# Editing a nanobody against the TM_0508 macro domain

The target is the macro domain of TM_0508, an uncharacterized protein from Thermotoga maritima.

Target sequence: AEVRKELEYKGKKIRIVKGDITREEVDAIVNAANEYLKHGGGVAGAIVRAGGSVIQEESDRIVQERGRVPTGEAVVTSAGKLKAKYVIHTVGPVWRGGSHGEDELLYKAVYNALLRAHELKLKSISMPAISTGIFGFPKERAVGIFSKAIRDFIDQHPDTTLEEIRICNIDEETTKIFEEKFSV

Starting nanobody, numbered sequentially along the chain: QVQLQESGGGLEQAGDSLRLSCAASGLTFSTYTMGWFRQAPGKEREFVAYIFPNGGLAYYTNSVKGRFTISRDNAKNTVYLQMNSLKPEDTAVYYCARNKNPTGVVLRREDAYWGQGTQVTVSS

In silico complex, binder last:
Amino acid sequence: AEVRKELEYKGKKIRIVKGDITREEVDAIVNAANEYLKHGGGVAGAIVRAGGSVIQEESDRIVQERGRVPTGEAVVTSAGKLKAKYVIHTVGPVWRGGSHGEDELLYKAVYNALLRAHELKLKSISMPAISTGIFGFPKERAVGIFSKAIRDFIDQHPDTTLEEIRICNIDEETTKIFEEKFSV
Amino acid sequence: QVQLQESGGGLEQAGDSLRLSCAASGLTFSTYTMGWFRQAPGKEREFVAYIFPNGGLAYYTNSVKGRFTISRDNAKNTVYLQMNSLKPEDTAVYYCARNKNPTGVVLRREDAYWGQGTQVTVSS
């Protein structure tokens, strides 16, 4: 993985990274999940292929026992063969033009992923640019929402054990937009 | 193999509260997901709740959400189930469970070591 930008906010490190999230050496990686936790393609498919079927099996059990995961919410499974200890599956919005609360839902998805890591007392998390792939959320718009959610989380949880928050994307385009536009 | 011993079951009336305890033997209790399942007569053992190793996150089956609370005390190698607002349909043998694999998160019936169970009976 290549660290393209490093910032600090109230003692917490935030890094923009170009790389394969399935190879990240952090306490938790974030999956850009759908509400049914069916991990077929994109980041979700890559996570199951690299981590193994236990991730999908645990995901299926969550949905069987608790129902679908509403957009904006996050749940946790084991990480199988991944280097991370956990996978945090967060459900970001599908972009429908911006009039269906998509900004607020993306904010919630990012915030709740951080909150799960905080509750688990983790030190590090890596997340992709949630909703900006197949779900169609505009990448530059997403940058501002990530920044606000991360800053709000840190402000509201000064006692958090999180020390490093990574935004990890495999493609150059998304990485460059975050590198150029992300600020705290 | 871990030894799990449940206690605290009994006969209660609907609306009452009851607290179950489960003492676990063995090392590394704090590295495992722990949970509770229950089995009513003639039915399969069903998931009730599980709690992450550090106690910071727990999940519940829908029928007990808001009424039951799972907790753990890693210093005492003990997991608890606080059952409030009991209903006759909560009548079952309650089993403490530990995940077989320390890296497993979601506690599934096929992945658990079991205690002997404690009977909870709720009359209307």
């Amino acid at each position: 993985a290549e660290v393209r930008k490093e910032l600090e906010y109230k003692g917490k490190k935030i890094r923009i990274v170009k790389g394969d999230i399935t190879r990240e050496e952090v306490d938790a990686i974030v999956n850009a999940a759908n509400e049914y936790l069916k991990h077929g393609g994109g980041v979700a498919g890559a996570i199951v292929r690299a981590g193994g079927s236990v991730i999908q099996e645990e995901s299926d059990r969550i949905v069987q026992e608790r129902g679908r995961v509403p957009t904006g919410e996050a749940v946790v499974t084991s990480a199988g063969k991944l280097k991370a200890k956990y996978v945090i599956h967060t459900v970001g919005p599908v972009w429908r033009g911006g009039s269906h609360g998509e900004d607020e839902l993306l904010y919630k998805a990012v915030y709740n992923a951080l909150l799960r890591a905080h509750e688990l007392k983790l030190k590090s998390i890596s997340m992709p640019a949630i909703s900006t792939g197949i779900f169609g959320f505009p990448k530059e718009r997403a940058v501002g929402i990530f920044s606000k959610a991360i800053r709000d989380f840190i402000d509201q949880h000064p006692d958090t054990t999180l020390e490093e928050i990574r935004i990890c994307n495999i493609d150059e385009e998304t990485t460059k937009i975050f590198e150029e536009k992300f600020s705290v | 193999q871990v030894q799990l011993q449940e206690s605290g079951g009994g006969l209660e009336q609907a609306g009452d509260s009851l607290r179950l305890s489960c003492a676990a033997s063995g090392l590394t209790f704090s590295t495992y997901t722990m949970g509770w399942f229950r089995q009513a007569p003639g039915k399969e053992r069903e998931f009730v709740a599980y709690i992450f190793p550090n106690g910071g996150l727990a999940y519940y089956t829908n029928s007990v959400k808001g009424r039951f609370t799972i907790s753990r005390d890693n210093a005492k190698n003990t997991v608890y189930l606080q059952m409030n607002s009991l209903k006759p349909e909560d009548t079952a043998v309650y089993y403490c469970a530990r995940n077989k694999n320390p890296t497993g998160v979601v506690l599934r019936r096929e992945d658990a070591y079991w205690g002997q169970g404690t009977q909870v009976t709720v009359s209307s």

All structures and changes in binding here come from prediction, not measurement.

## Mutant 1

Q: What is the expected outcome of Leu57His/Val105Ala, relative to the starting design?

A: Binding is likely impaired. In the starting design, Leu57 of CDR2 rests against the target's Val76, Arg116, Glu119 and Leu120, while Val105 of CDR3 nestles among target Val76, Thr77, Ser78 and Tyr86. Both edits reduce hydrophobic surface, but the mutant cannot be placed reliably, and their effects cannot be separated.

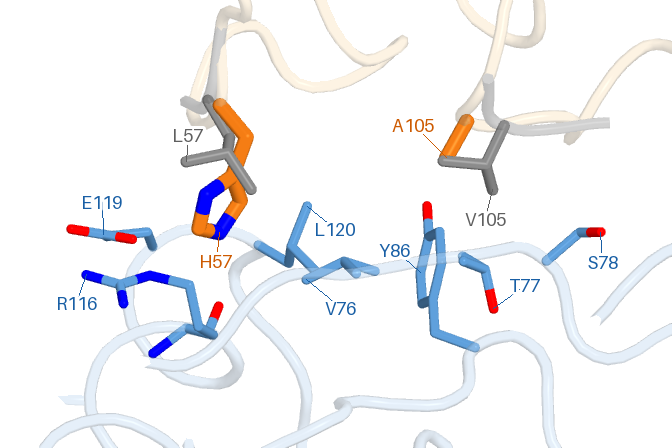
Leu57His/Val105Ala laid onto the earlier pose near target Val76, Tyr86 and Leu120, with old side chains gray, new ones orange and target residues blue. Here and below, any dashes link polar atoms that lie close in one sampled model; the text counts only contacts that most of the models share.

## Mutant 2

Q: How does Gly56Arg/Val105Ser fare in prediction against the working design, still the starting sequence?

A: It fares worse. The binder's Gly56, in CDR2, only grazes target Glu119, while Val105 is well packed and hydrogen-bonds through its backbone to target Glu58. Serine may be too small to fill valine's place, or arginine may fit poorly. With no dependable pose, either remains possible.

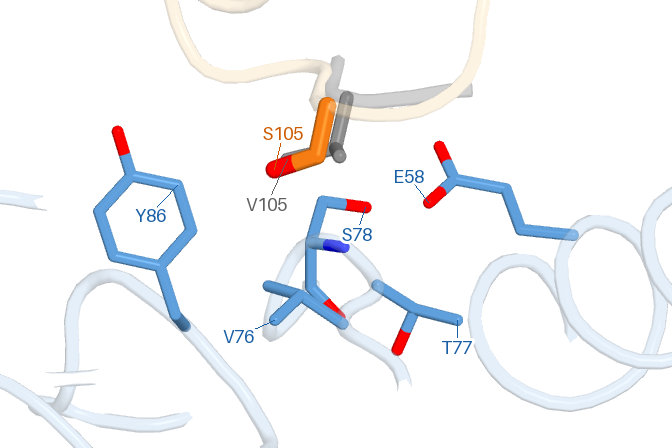
Val105Ser beside target Glu58, Val76, Thr77, Ser78 and Tyr86.

## Mutant 3

Q: Would Tyr59Phe be a gain or a loss for predicted binding?

A: A loss. Tyr59, in CDR2, lies against target Arg66 and hydrogen-bonds to the backbone of target Val76. Phenylalanine keeps the ring but lacks the hydroxyl, which suggests that a bare ring suits this spot poorly. The mutant's pose is too uncertain to confirm why.

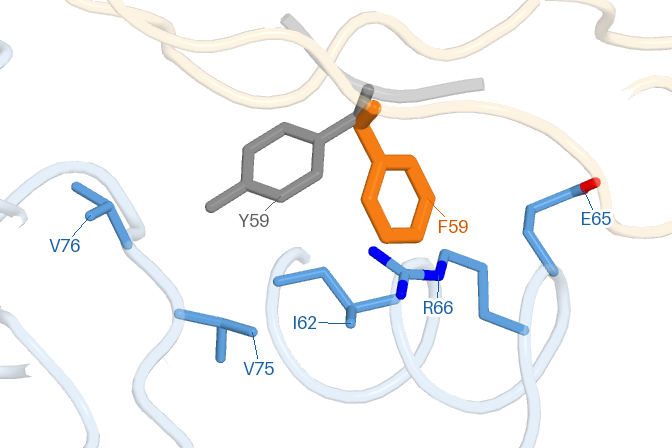
Tyr59Phe near target Arg66, Val75 and Val76.

## Mutant 4

Q: What should we expect from Phe52Asn/Leu57Arg?

A: Probably weaker binding. These CDR2 residues both cover the target's Val76 and Leu120, and Phe52 also reaches target Tyr86. Making both polar plausibly spoils the match to this hydrophobic patch, although no trustworthy pose emerges and neither edit can be singled out.

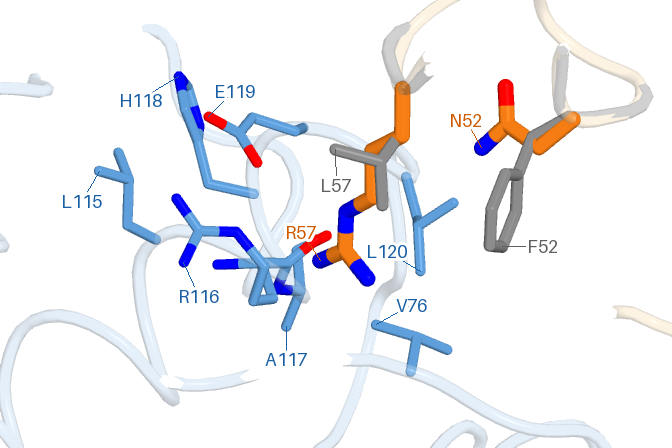
Phe52Asn/Leu57Arg laid onto the earlier pose near target Val76, Arg116, Glu119 and Leu120.

## Mutant 5

Q: How does Val105Gln compare with the working design?

A: It is predicted to fare about equally. Glutamine gives up valine's contact with target Val76, but keeps the packing on target Thr77, Ser78 and Tyr86 and the backbone bond to target Glu58. A polar side chain can apparently serve here if it covers similar ground. With no gain, the starting sequence stays.

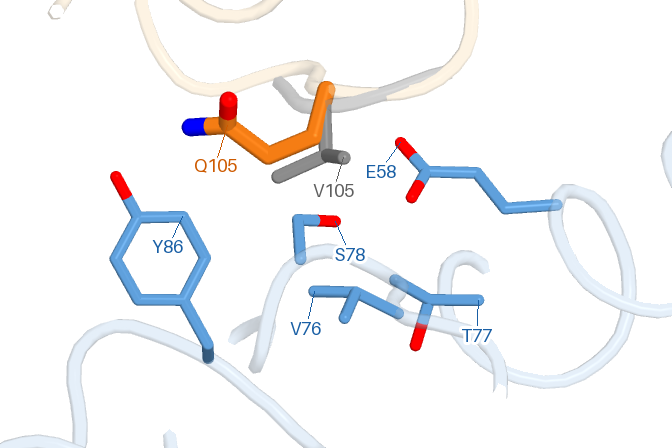
Val105Gln among target Glu58, Val76, Thr77, Ser78 and Tyr86.

## Mutant 6

Q: Is Phe52Leu/Gly56Gln a predicted gain or loss?

A: A gain. Phe52 packed on the target's Val76, Tyr86 and Leu120, whereas leucine only brushes the last two. Gln56, like the glycine before it, hardly meets target Glu119. These contacts do not explain the improvement, and neither edit can claim it alone. Both enter the working design.

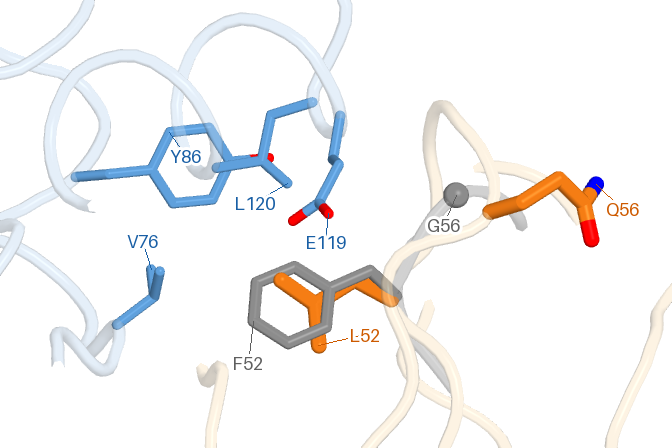
Phe52Leu/Gly56Gln beside target Val76, Tyr86, Glu119 and Leu120.

## Mutant 7

Q: What is the expected effect of Leu57Gln/Val105Gln?

A: Binding is likely much impaired, and the model finds no convincing pose. The binder's Leu57 had covered target Val76, Glu119 and Leu120, and Val105 had held its place by target Tyr86. Val105Gln alone was tolerated, so suspicion falls on making binder position 57 polar. That earlier test used a different CDR2, however, so the combination could be responsible.

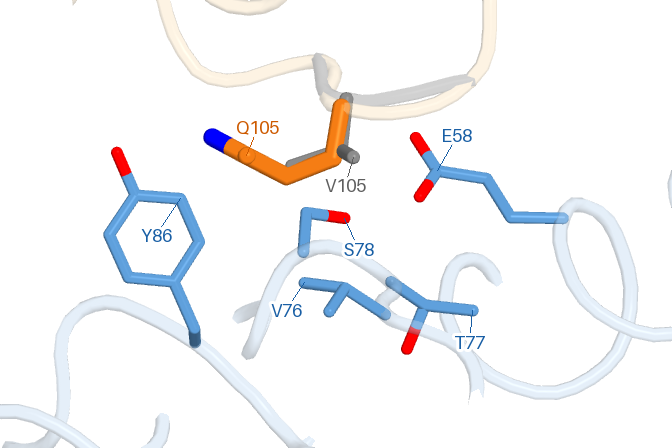
Val105Gln laid onto the earlier pose near target Glu58, Val76 and Tyr86.

## Mutant 8

Q: How does Gly104Arg fare in the model?

A: It fares better. This CDR3 glycine only skimmed target Glu58, while arginine reaches out to pack on Val54, in a target helix. The added packing probably helps, and a positive charge may suit the acidic neighborhood, though no salt bridge appears. Elsewhere, binder Leu57 gains contact with target Arg116, binder Phe47 leaves target Arg66, and binder Arg108 sits close to the like-charged target Arg61. The working design takes Arg104.

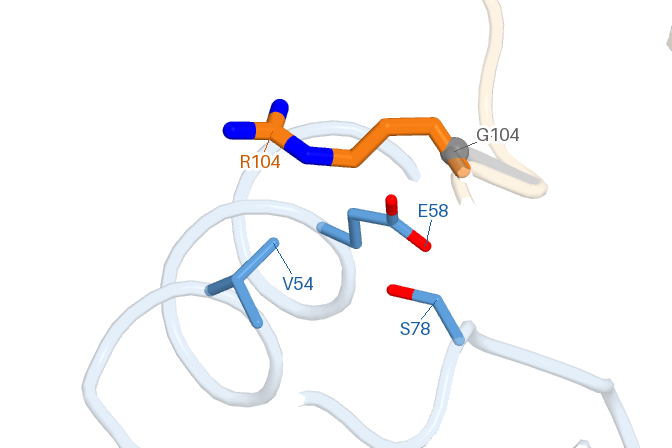
Gly104Arg near target Val54, Glu58 and Ser78.

## Mutant 9

Q: Would Arg104Glu be expected to help or hurt?

A: It would hurt. Glutamate still packs on target Val54, but brings a negative charge close to target Glu58. Repulsion is a reasonable explanation, suggesting that reaching Val54 is not enough. The binder's Leu52 and Asn54 also lose their packing on target Leu120.

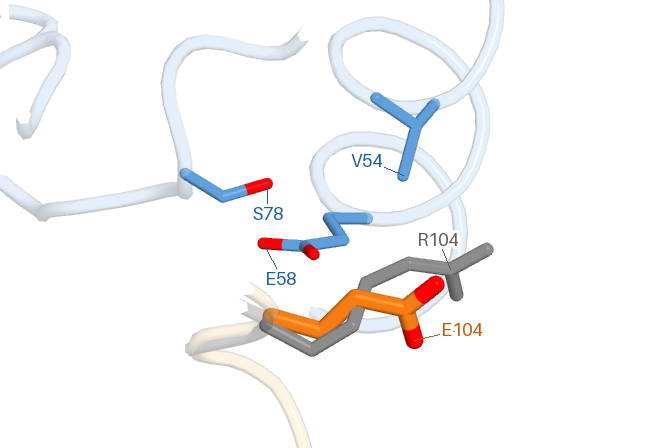
Arg104Glu near target Val54, Glu58 and Ser78.

## Mutant 10

Q: What outcome is expected for Leu57Tyr?

A: Binding is likely reduced. Tyrosine retains leucine's contacts with target Val76 and Arg116 but loses target Leu120, so a flat ring may fit this patch less well than a branched aliphatic chain. The binder's Lys65 also ends up near target Arg66, another positive charge.

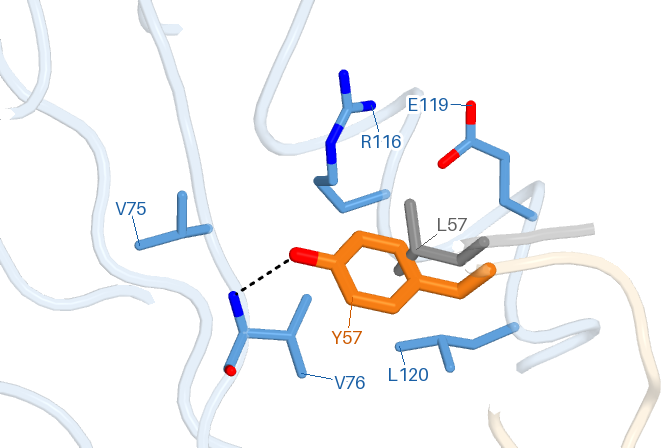
Leu57Tyr beside target Val76, Arg116, Glu119 and Leu120.

## Mutant 11

Q: How does Val106Trp measure up to the working design?

A: It is predicted to fare far worse. Val106, in CDR3, sits on the target's helical Glu58, Arg61 and Ile62, with a backbone hydrogen bond to Glu58. Tryptophan extends the packing to target Glu65, but that bond disappears. So do binder Glu110's salt bridge and binder Arg108's packing, both with target Arg61. The bulky ring seems to unseat the loop, and new contacts elsewhere do not compensate.

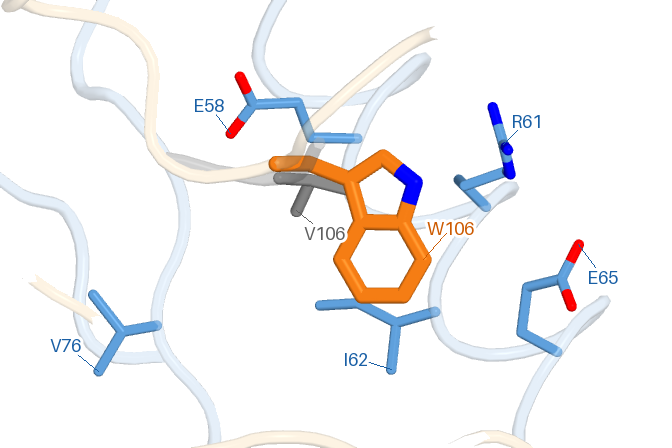
Val106Trp against target Glu58, Arg61, Ile62 and Glu65.

## Mutant 12

Q: Does the prediction make Arg104Val/Arg109Gln a gain or a loss?

A: A loss. Val104 packs on target Glu58 rather than reaching target Val54, and Gln109, also in CDR3, touches target Arg61 as lightly as the arginine did. Shorter reach may matter, as may removing positive charge near an acidic helix, but the pair does not reveal which edit costs more.

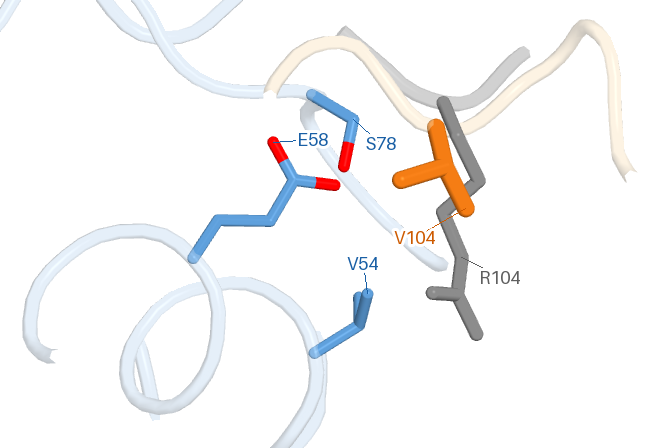
Arg104Val near target Val54, Glu58 and Ser78.

## Mutant 13

Q: What binding should we expect with Leu57Ile?

A: Likely much the same. Isoleucine trades target Val76 for target Glu119 while holding on to target Arg116 and Leu120. Similar size and hydrophobicity presumably make the two side chains nearly interchangeable. The working design keeps leucine.

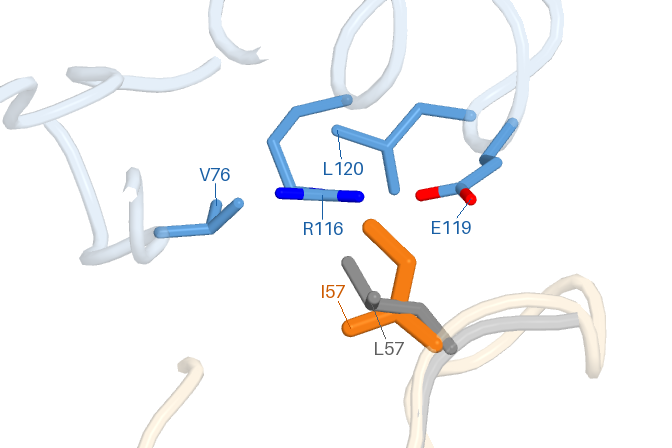
Leu57Ile beside target Val76, Arg116, Glu119 and Leu120.

## Mutant 14

Q: Briefly, how does Tyr59His fare?

A: It fares worse in prediction. Histidine packs on target Arg66, just as tyrosine does in the working design, so the direct contacts explain little. In the framework, binder Asn62 gains packing on target Arg66, while binder Lys65 approaches the same positive residue, possibly at some cost.

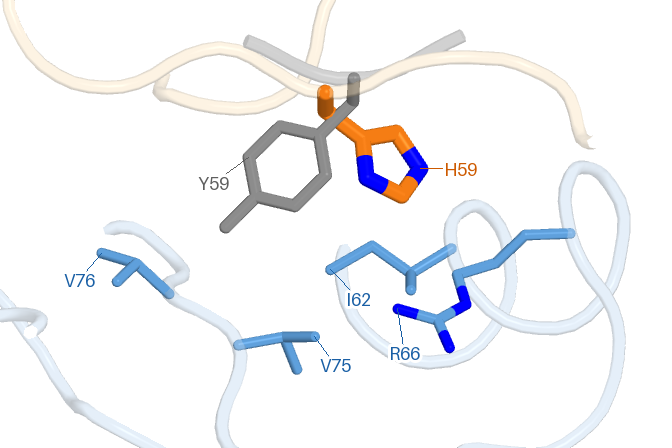
Tyr59His near target Arg66, Val75 and Val76.

## Mutant 15

Q: Would Asn54Gln/Arg108Asn add to or subtract from predicted binding?

A: It would add a great deal. In CDR3, Arg108 packed against target Arg61 despite their like charges, whereas the neutral Asn108 hydrogen-bonds to it. In CDR2, Asn54 bonded to the backbone of target Glu119 and packed on target Leu120, while Gln54 makes no lasting contact.

Binder Gln56 now packs on target Leu120 as binder Leu52 lets go, and binder Arg109 forms a salt bridge with target Glu65, though it also nears target Arg61. Replacing repulsion with a hydrogen bond is an appealing explanation, but neither edit is tested alone. Both join the working design.

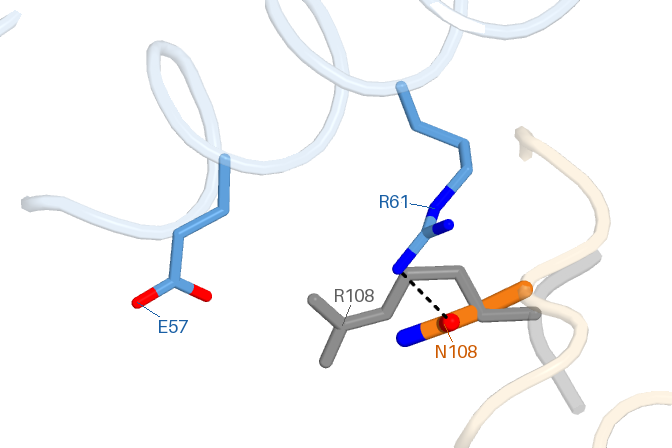
Arg108Asn beside target Glu57 and Arg61.

## Mutant 16

Q: What is the expected outcome of Tyr59Met?

A: Binding is likely improved. Methionine gives up tyrosine's hydrogen bond to the backbone of target Val76, keeps the packing on target Arg66 and adds target Val75. That bond is therefore dispensable, and a flexible chain may settle here in a way the phenylalanine and histidine rings cannot. Binder Phe37 also gains contact with target Glu65, while binder Leu57 leaves target Glu119. The edit is kept.

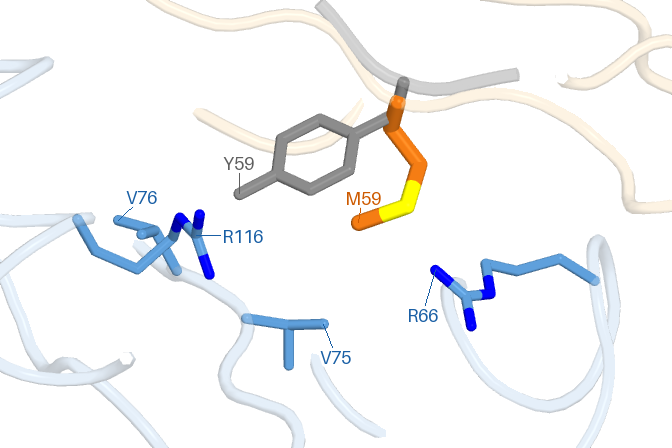
Tyr59Met near target Arg66, Val75 and Val76.

## The resulting design

The best design carries Phe52Leu/Asn54Gln/Gly56Gln/Tyr59Met/Gly104Arg/Arg108Asn. It is predicted to bind far better than the start, and its interface is modelled with confidence.

Final sequence: QVQLQESGGGLEQAGDSLRLSCAASGLTFSTYTMGWFRQAPGKEREFVAYILPQGQLAMYTNSVKGRFTISRDNAKNTVYLQMNSLKPEDTAVYYCARNKNPTRVVLNREDAYWGQGTQVTVSS

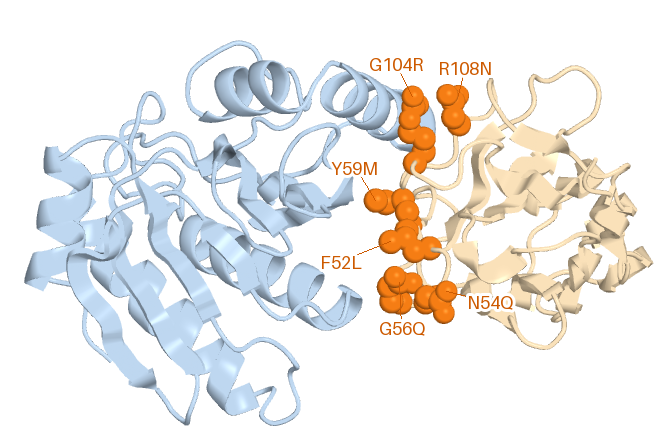
The whole final complex, with the target pale blue, the binder pale orange and side chains that differ from the start as orange spheres.

## What this target wants

The predictions favor a CDR3 seated closely along the target's helical Val54 to Glu65 stretch. Binder Val105 and Val106 both bond through their backbones to target Glu58. Position 106 prefers compact valine to tryptophan. Position 105 covers target Thr77, Ser78 and Tyr86 with valine, or with glutamine in the starting background, while alanine and serine appear only in pairs that fared worse.

Charge is best matched locally. Long, positive arginine is favored at binder position 104, by target Val54 and Glu58. Target Arg61 takes a salt bridge from binder Glu110 and a hydrogen bond from Asn108, the latter introduced together with Gln54. Target Glu65 pairs with binder Arg109 and supports the framework's Phe37 and Phe47.

In CDR2, the predictions favor leucine or isoleucine at position 57 against target Leu120, and methionine at position 59 against target Arg66 and Val75. They argue against glutamate at binder position 104, tryptophan at 106, tyrosine at 57, and phenylalanine or histidine at 59. Histidine, arginine and glutamine at 57 also look risky, although each was tried only alongside another edit.